Our target is a bacterial toxin of the BrnT family, and our starting design is an 88-residue minibinder.

Target sequence: MKEIIFEWDENKNQLNKVKHRIDFEEAKTVFYDDDAILFDDPDHSLEEERFLILGITEHDKLCIVSHCYRGEDNIIRIISARKATKNETKTYIRFAGGGRL

Starting design: SFEEEAREIVRAAERRAGRPFEPSGPSEDGNGLILQAGQRDREAAEALLEVVEEHLRREPGSPRLQRARAALRAARPLVLIREARRAR

Co-folded model of the target and the binder:
Amino acid sequence: MKEIIFEWDENKNQLNKVKHRIDFEEAKTVFYDDDAILFDDPDHSLEEERFLILGITEHDKLCIVSHCYRGEDNIIRIISARKATKNETKTYIRFAGGGRL
Amino acid sequence: SFEEEAREIVRAAERRAGRPFEPSGPSEDGNGLILQAGQRDREAAEALLEVVEEHLRREPGSPRLQRARAALRAARPLVLIREARRAR
């Protein structure tokens, strides 16, 4: 089993930090949320297959993280991150482990 | 329709695993049905991938089956991360 590696464009990281107040180091922690939900993102999958993950960061922010996979699917490239909408929050609560919220 | 094919895929995978799969999120289409059935559970993801591959042998050019395969592959690293965290 290959090691999971995260990567990103540092210029995009800085722009995301300014625009959304979330940097990609924080965004990657969503992938360690056991209750995170992976979605297909076909509208943005023209040249490479893109996906969305909805989950809670280490700083307790519920975020949507756009990403794709490189290598033998062991490299996760983070493309953007933003706070979840109200509807995305309802979705997360509905499907997260046991519906505690 | 692909939605019906997706339901058949999920049912076949559940038979192989010997249990139902609980969806991990909402879905509006057949790819969502497959992905949400298999993203939290390695056994489910493996069974689903096997059935998707069988359908692809009959319809190798199907873009929707190819996309379902890609989505199940994308879920695999997440399942492995979650298992590694629970195992320590």

The binder engages the target mainly through its second and fourth helices. The second lies along a target strand, where binder Q36 and Q39 hydrogen-bond to the backbone of target L38. The fourth runs from a salt bridge with target D40, across a hydrophobic surface that includes F51, Y69, F31 and I4, to another salt bridge with D34. From a loop, binder P26 rests against target F39, T91 and F95.

Every structure and effect here is computed rather than measured, with each effect drawn from a comparison of predicted interfaces. All mutations are in the binder, and each variant is built on the best design so far, which I call the baseline.

## Variant 1: I81E

With I81E, predicted binding holds steady versus the baseline. On the fourth helix, binder I81 touches target I4 and Y32, while glutamate keeps only Y32. Contacts also shift along the second helix, which may offset the loss. The baseline keeps its isoleucine.

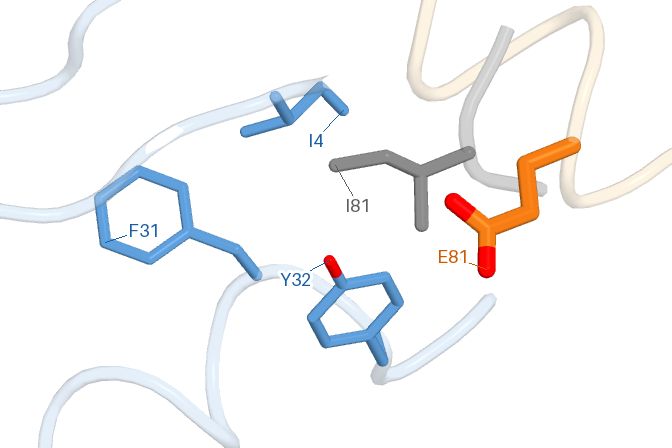
I81E, with the old side chain in gray, the new one in orange, and target I4, F31 and Y32 in blue. Throughout, dashed lines are the polar contacts of just the one model drawn; only those that persist from model to model count as bonds in the text.

## Variant 2: R40L

Modeling suggests that, upon R40L, the binder loses much of its affinity. The loop arginine lies against target D35 and hydrogen-bonds to its backbone, which a leucine side chain cannot do. The variant has no reliable placement on the target, so I can't trace the loss to particular contacts.

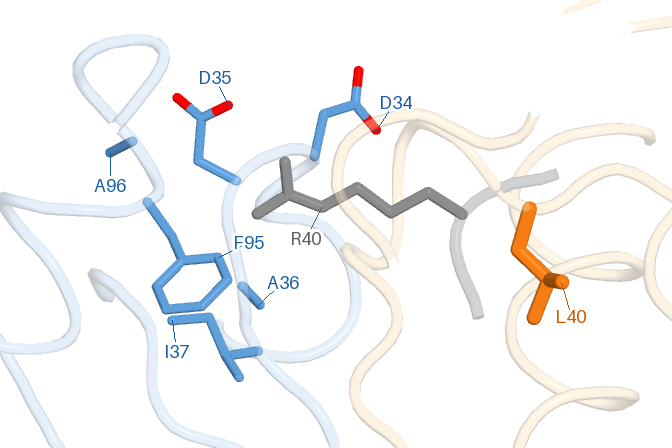
R40L beside target D34, D35, A36, I37, F95 and A96.

## Variant 3: P26V/L35M

I'd call P26V/L35M a heavy loser for predicted binding. In the loop, valine keeps proline's contacts with target T91 and F95 but misses F39. On the second helix, methionine adds target D40 and F51 to leucine's L38 and F39, while binder R40 lets go of target D35. The wider reach doesn't rescue the pair, and neither mutation can be blamed individually.

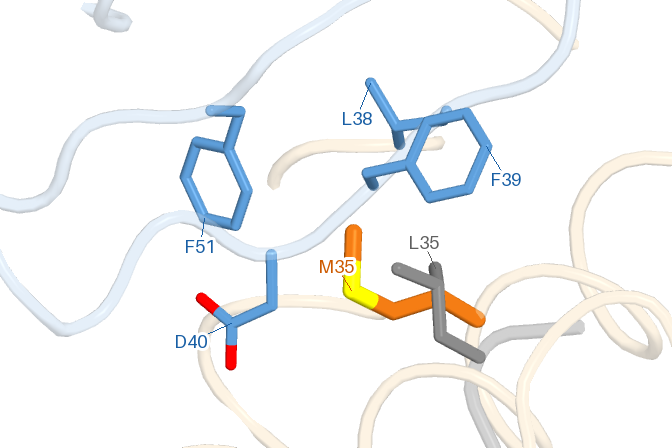
L35M with target L38, F39, D40 and F51.

## Variant 4: R40M/R85I

With R40M/R85I, predicted binding deteriorates sharply. Binder R85, late in the fourth helix, forms a salt bridge with target D34 and a hydrogen bond to the backbone of Y32. Both arginines give way to side chains incapable of such polar bonds, but the resulting pose is too uncertain to show which matters more.

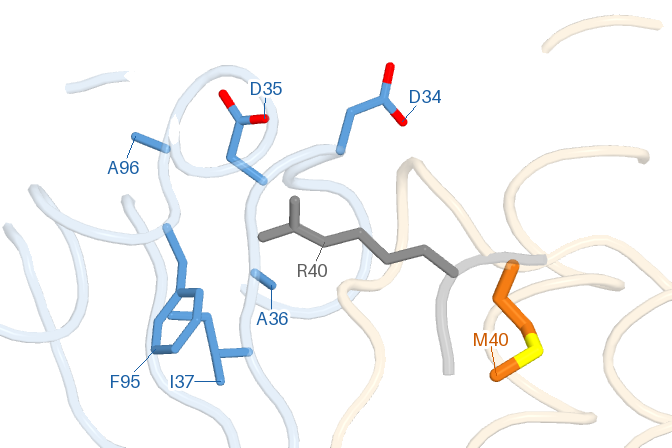
R40M near target D34, D35, A36, I37, F95 and A96.

## Variant 5: L78D

Modeling suggests that L78D costs the binder affinity. Binder L78 nestles among target F31, L38 and I53, whereas aspartate finds no lasting partner. A short, charged side chain is probably a poor match for this oily patch, since burying it means giving up water with nothing in return.

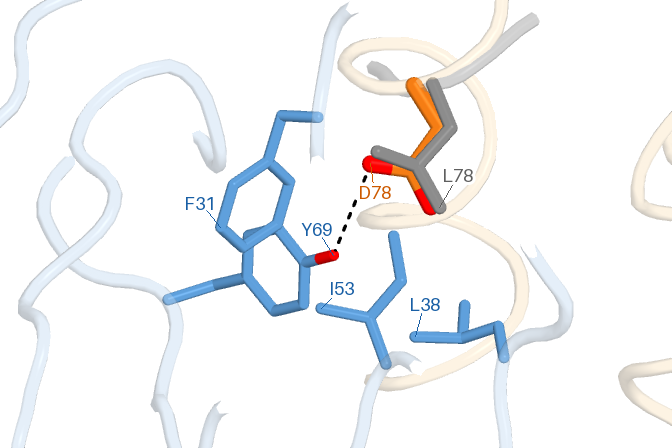
L78D facing target F31, L38, I53 and Y69.

## Variant 6: A74Y

I'd call A74Y a predicted loser. Binder A74, on the fourth helix, touches target F51 and Y69. Tyrosine keeps these, reaches L38 and hydrogen-bonds to H67. However, binder R67 loses target F51 and binder P77 loses target I4, so the ring may be accommodated at its neighbors' expense in this setting.

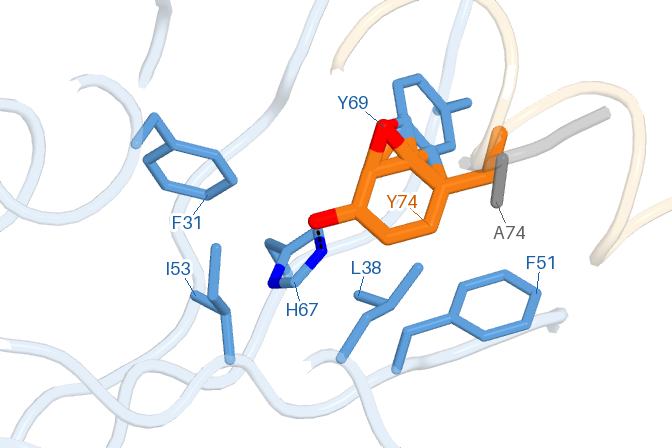
A74Y among target F31, L38, F51, I53, H67 and Y69.

## Variant 7: N31D

With N31D, predicted binding stays level with the baseline. Binder N31, on the second helix, only grazes target D40, and aspartate makes no persistent contact. There seems to be little to lose here, and the mutation is left behind.

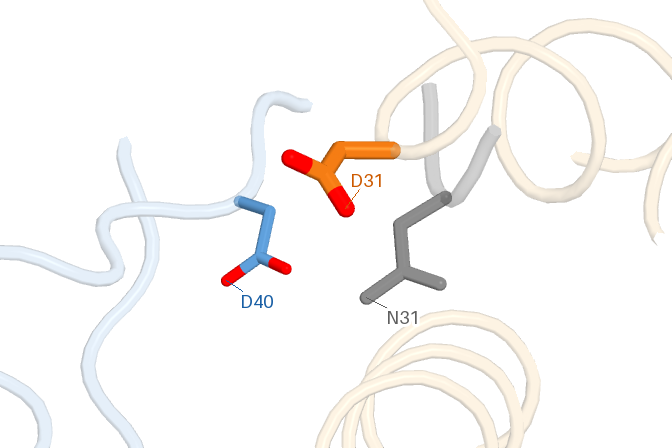
N31D near target D40.

## Variant 8: A74W

Modeling suggests that the binder gives up affinity upon A74W. Tryptophan touches target Y69 but loses alanine's contact with F51 and its backbone hydrogen bond to Y69. Binder R67 also slips off target D40 and F51. I suspect the broad double ring fits this site poorly.

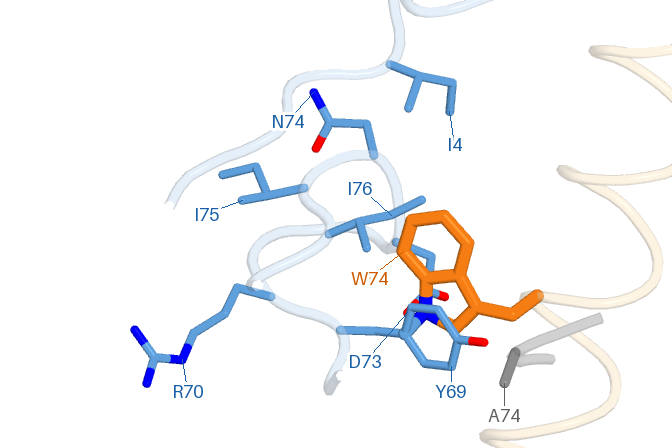
A74W with target I4, Y69, R70, D73, N74, I75 and I76.

## Variant 9: R85E

R85E is, I'd say, a loser for predicted binding. Glutamate only brushes target Y32, and the arginine's backbone hydrogen bond to it and salt bridge with target D34 are gone. Putting a negative charge near that aspartate plausibly adds to the cost.

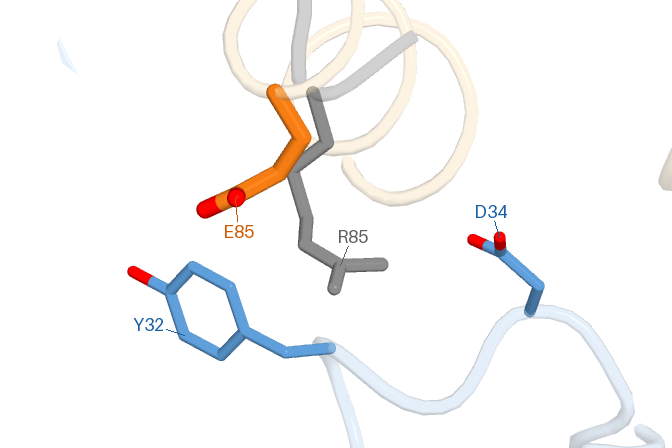
R85E beside target Y32 and D34.

## Variant 10: A74M/R85N

With A74M/R85N, predicted binding is essentially unchanged. Methionine leaves target F51 and extends across I4, Y69, D73, N74 and I76, while asparagine retains only a faint touch on target Y32. One mutation may compensate for the other, or a neutral residue at binder position 85 may simply be tolerable. We still have the starting design as our baseline.

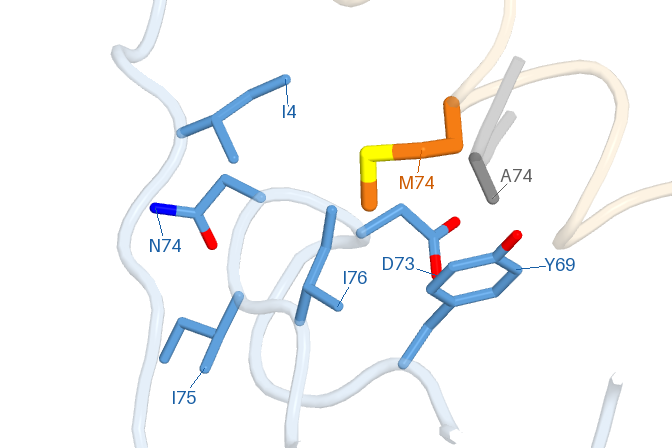
A74M with target I4, Y69, D73, N74, I75 and I76, the old binder overlaid on the new pose.

## Variant 11: I81V

Modeling suggests that, upon I81V, the binder loses affinity. Valine still meets target I4 and Y32, although binder P77 loses I4 and binder R86 gains a salt bridge with target D34. Since glutamate is tolerated at position 81, lost hydrophobic surface is an incomplete explanation, and the contacts don't settle the matter.

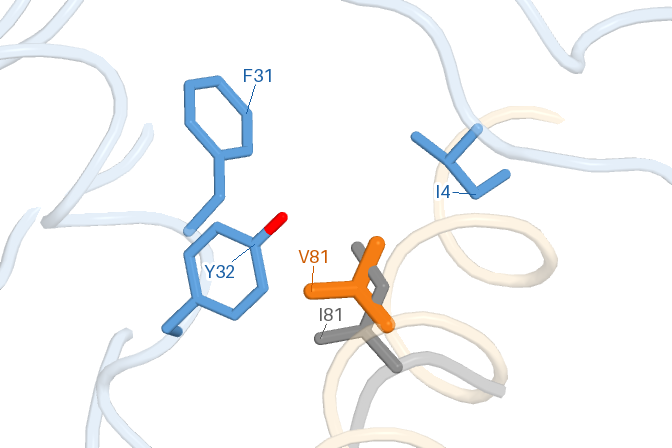
I81V against target I4, F31 and Y32.

## Variant 12: R73N

I'd call R73N a winner for predicted binding. On the fourth helix, both arginine and asparagine merely skim target D73. Elsewhere, binder R82 gains a hydrogen bond to the backbone of target D34, while binder R40 releases target D35. These changes offer no clear explanation for the gain. R73N becomes the baseline.

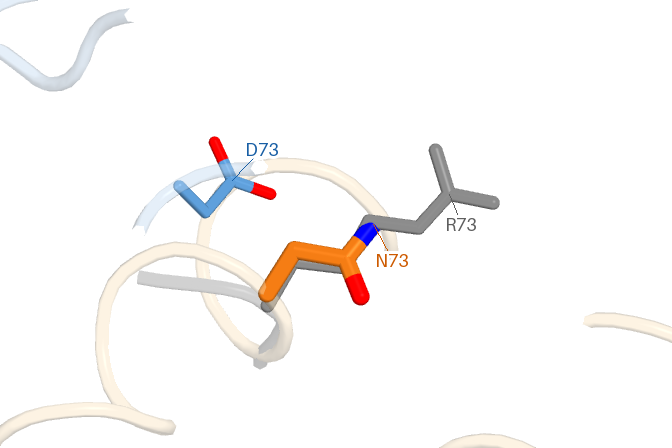
R73N next to target D73.

## Variant 13: A74Y/P77D

With A74Y/P77D, predicted binding improves over the baseline. Tyrosine contacts target L38, F51, H67, Y69 and I76, hydrogen-bonding to H67. One turn along, aspartate trades proline's contact with target I4 for a salt bridge with K2 and a hydrogen bond to Y69.

Recall that A74Y alone lowers predicted binding in the starting design. Replacing a rigid proline may let the helix seat the ring better, but R73N is now present too, and P77D is never tested alone. Both mutations are carried forward.

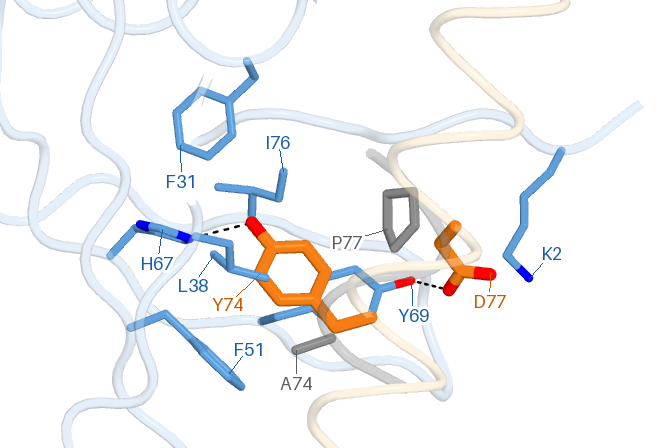
A74Y/P77D with target K2, F31, L38, F51, H67, Y69 and I76.

## Variant 14: E22S/S24F

Modeling suggests that affinity falls upon E22S/S24F. Both sites lie in a binder loop, and position 22 stays clear of the target with either residue. Phenylalanine at 24 settles against target F95, which serine only grazes, while binder Q39 loses target I37. The new aromatic contact isn't enough, and the cause of the decline is unclear.

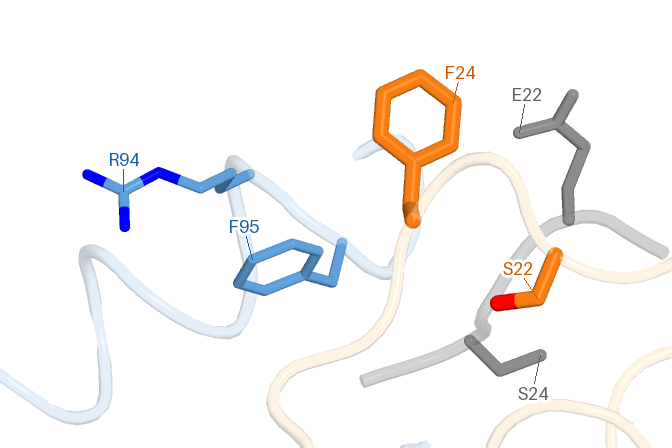
E22S/S24F near target R94 and F95, the old binder overlaid on the new pose.

## Variant 15: I81F

I'd count I81F as a predicted winner. Phenylalanine keeps isoleucine's contacts with target I4 and Y32 and also reaches F6, while binder R82 gains a hydrogen bond to the backbone of target D33. The ring probably fills this largely aromatic corner more fully. I81F joins the baseline.

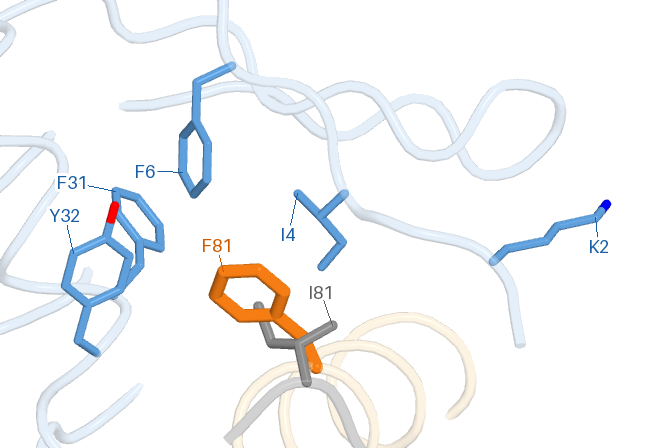
I81F among target K2, I4, F6, F31 and Y32.

## Variant 16: L35Q

With L35Q, predicted binding deteriorates versus the baseline. Binder L35 now lies across target L38, F39 and D40, but glutamine only brushes the last two. Binder A71 also loses target F51. A polar amide seems less suited than leucine to covering this strand.

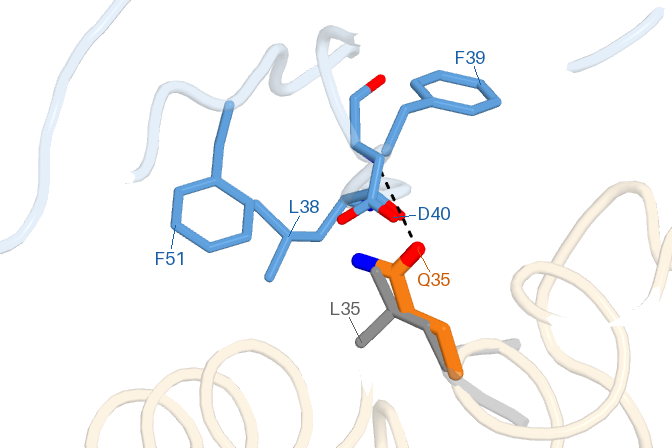
L35Q by target L38, F39, D40 and F51.

## Variant 17: Q39M/A71R

Modeling suggests that, upon Q39M/A71R, the binder loses affinity. Methionine still touches target L38 but lacks glutamine's hydrogen bond to its backbone. On the fourth helix, the new arginine keeps alanine's contact with target F51 and forms a salt bridge with D40, just as binder R67 loses its own. So the bridge merely changes hands, and either mutation could account for the decline.

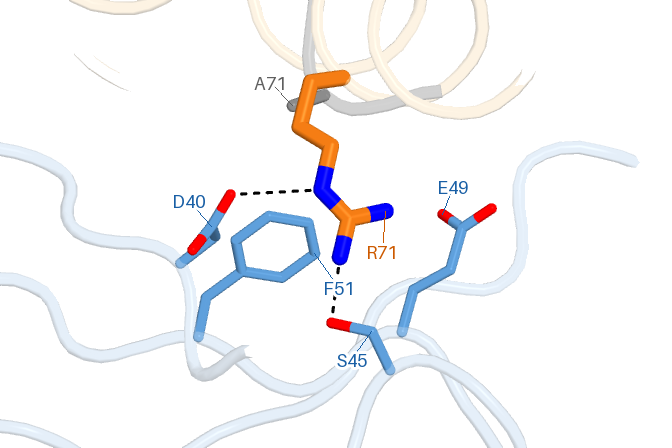
A71R with target D40, S45, E49 and F51.

## Variant 18: R40Y

I'd call R40Y a loser for predicted binding. In this baseline, binder R40 sits against target R100, an apparently awkward meeting of like charges. Tyrosine removes that pairing and hydrogen-bonds to the backbones of target D35 and A36. That looks like an improvement on paper, so the contacts don't explain the result.

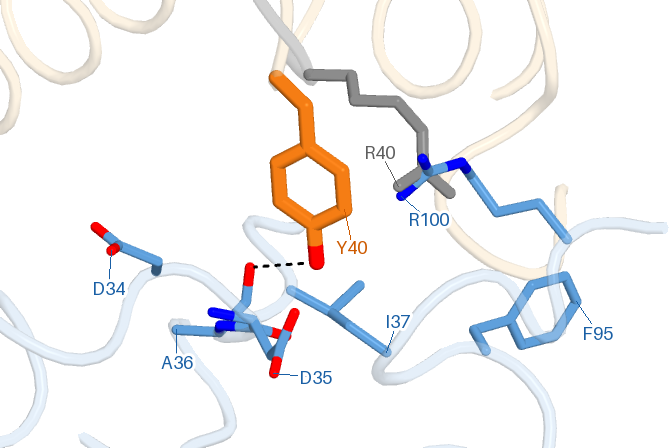
R40Y near target D34, D35, A36, I37, F95 and R100.

## Variant 19: L35A/F81L

With L35A/F81L, predicted binding weakens. Alanine loses leucine's hold on target L38, F39 and D40, and leucine at binder position 81 keeps target I4 and Y32 but falls short of F6. Both mutations shrink a hydrophobic side chain, so both may contribute.

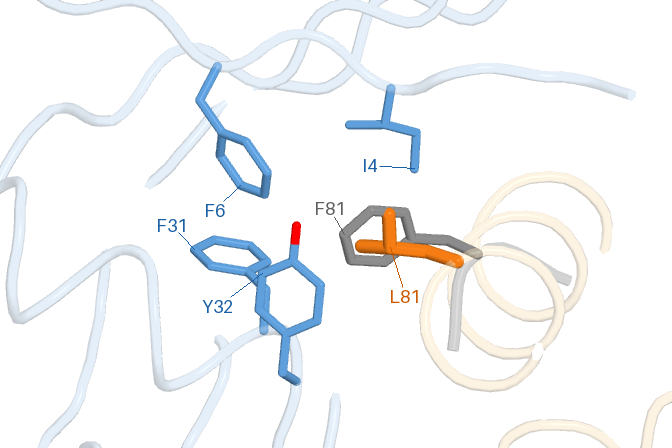
F81L facing target I4, F6, F31 and Y32.

## What this target asks of a binder

The best design is R73N/A74Y/P77D/I81F. Its predicted binding is far better than the start's, and its interface is modeled with confidence.

Final design: SFEEEAREIVRAAERRAGRPFEPSGPSEDGNGLILQAGQRDREAAEALLEVVEEHLRREPGSPRLQRARAALNYARDLVLFREARRAR

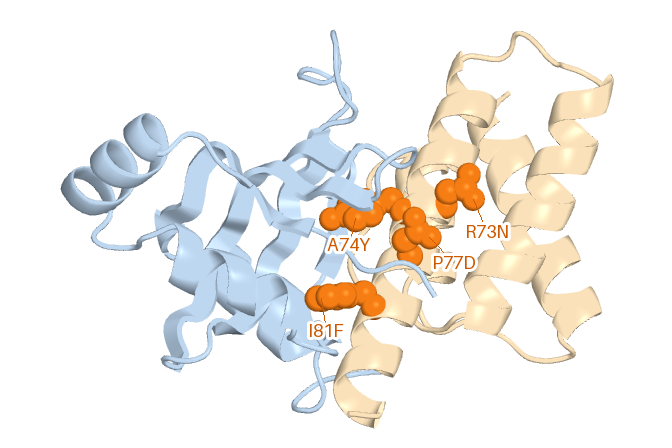
The whole final complex, with the target in pale blue, the binder in pale orange, and side chains that differ from the start as orange spheres.

The predictions favor a fourth helix that covers the target's hydrophobic surface, with phenylalanine at binder position 81 reaching target I4, F6 and Y32, and leucine at 78 against target F31. They favor tyrosine at 74, bonded to target H67, in the company of binder N73 and D77. That aspartate retains its hydrogen bond to target Y69 in the final model, though its salt bridge with K2 does not persist.

Along the target's L38–D40 strand, the favored design keeps hydrophobic leucine at binder position 35, glutamines at 36 and 39 for backbone hydrogen bonds, and proline at 26 against target F39. Binder R67 and R86 pair with the acidic target residues D40 and D34. Several of these binder residues are never mutated on their own, so their individual worth is uncertain. Arginine is also favored at 40, where every variant that replaces it fares worse, for reasons that remain unclear.

The predictions argue against aspartate at binder position 78, glutamate at 85, glutamine at 35, valine at 81 and tryptophan at 74. They also caution against simply adding contacts, because a side chain that reaches more of this target can disturb its neighbors, and its value can depend on the mutations around it.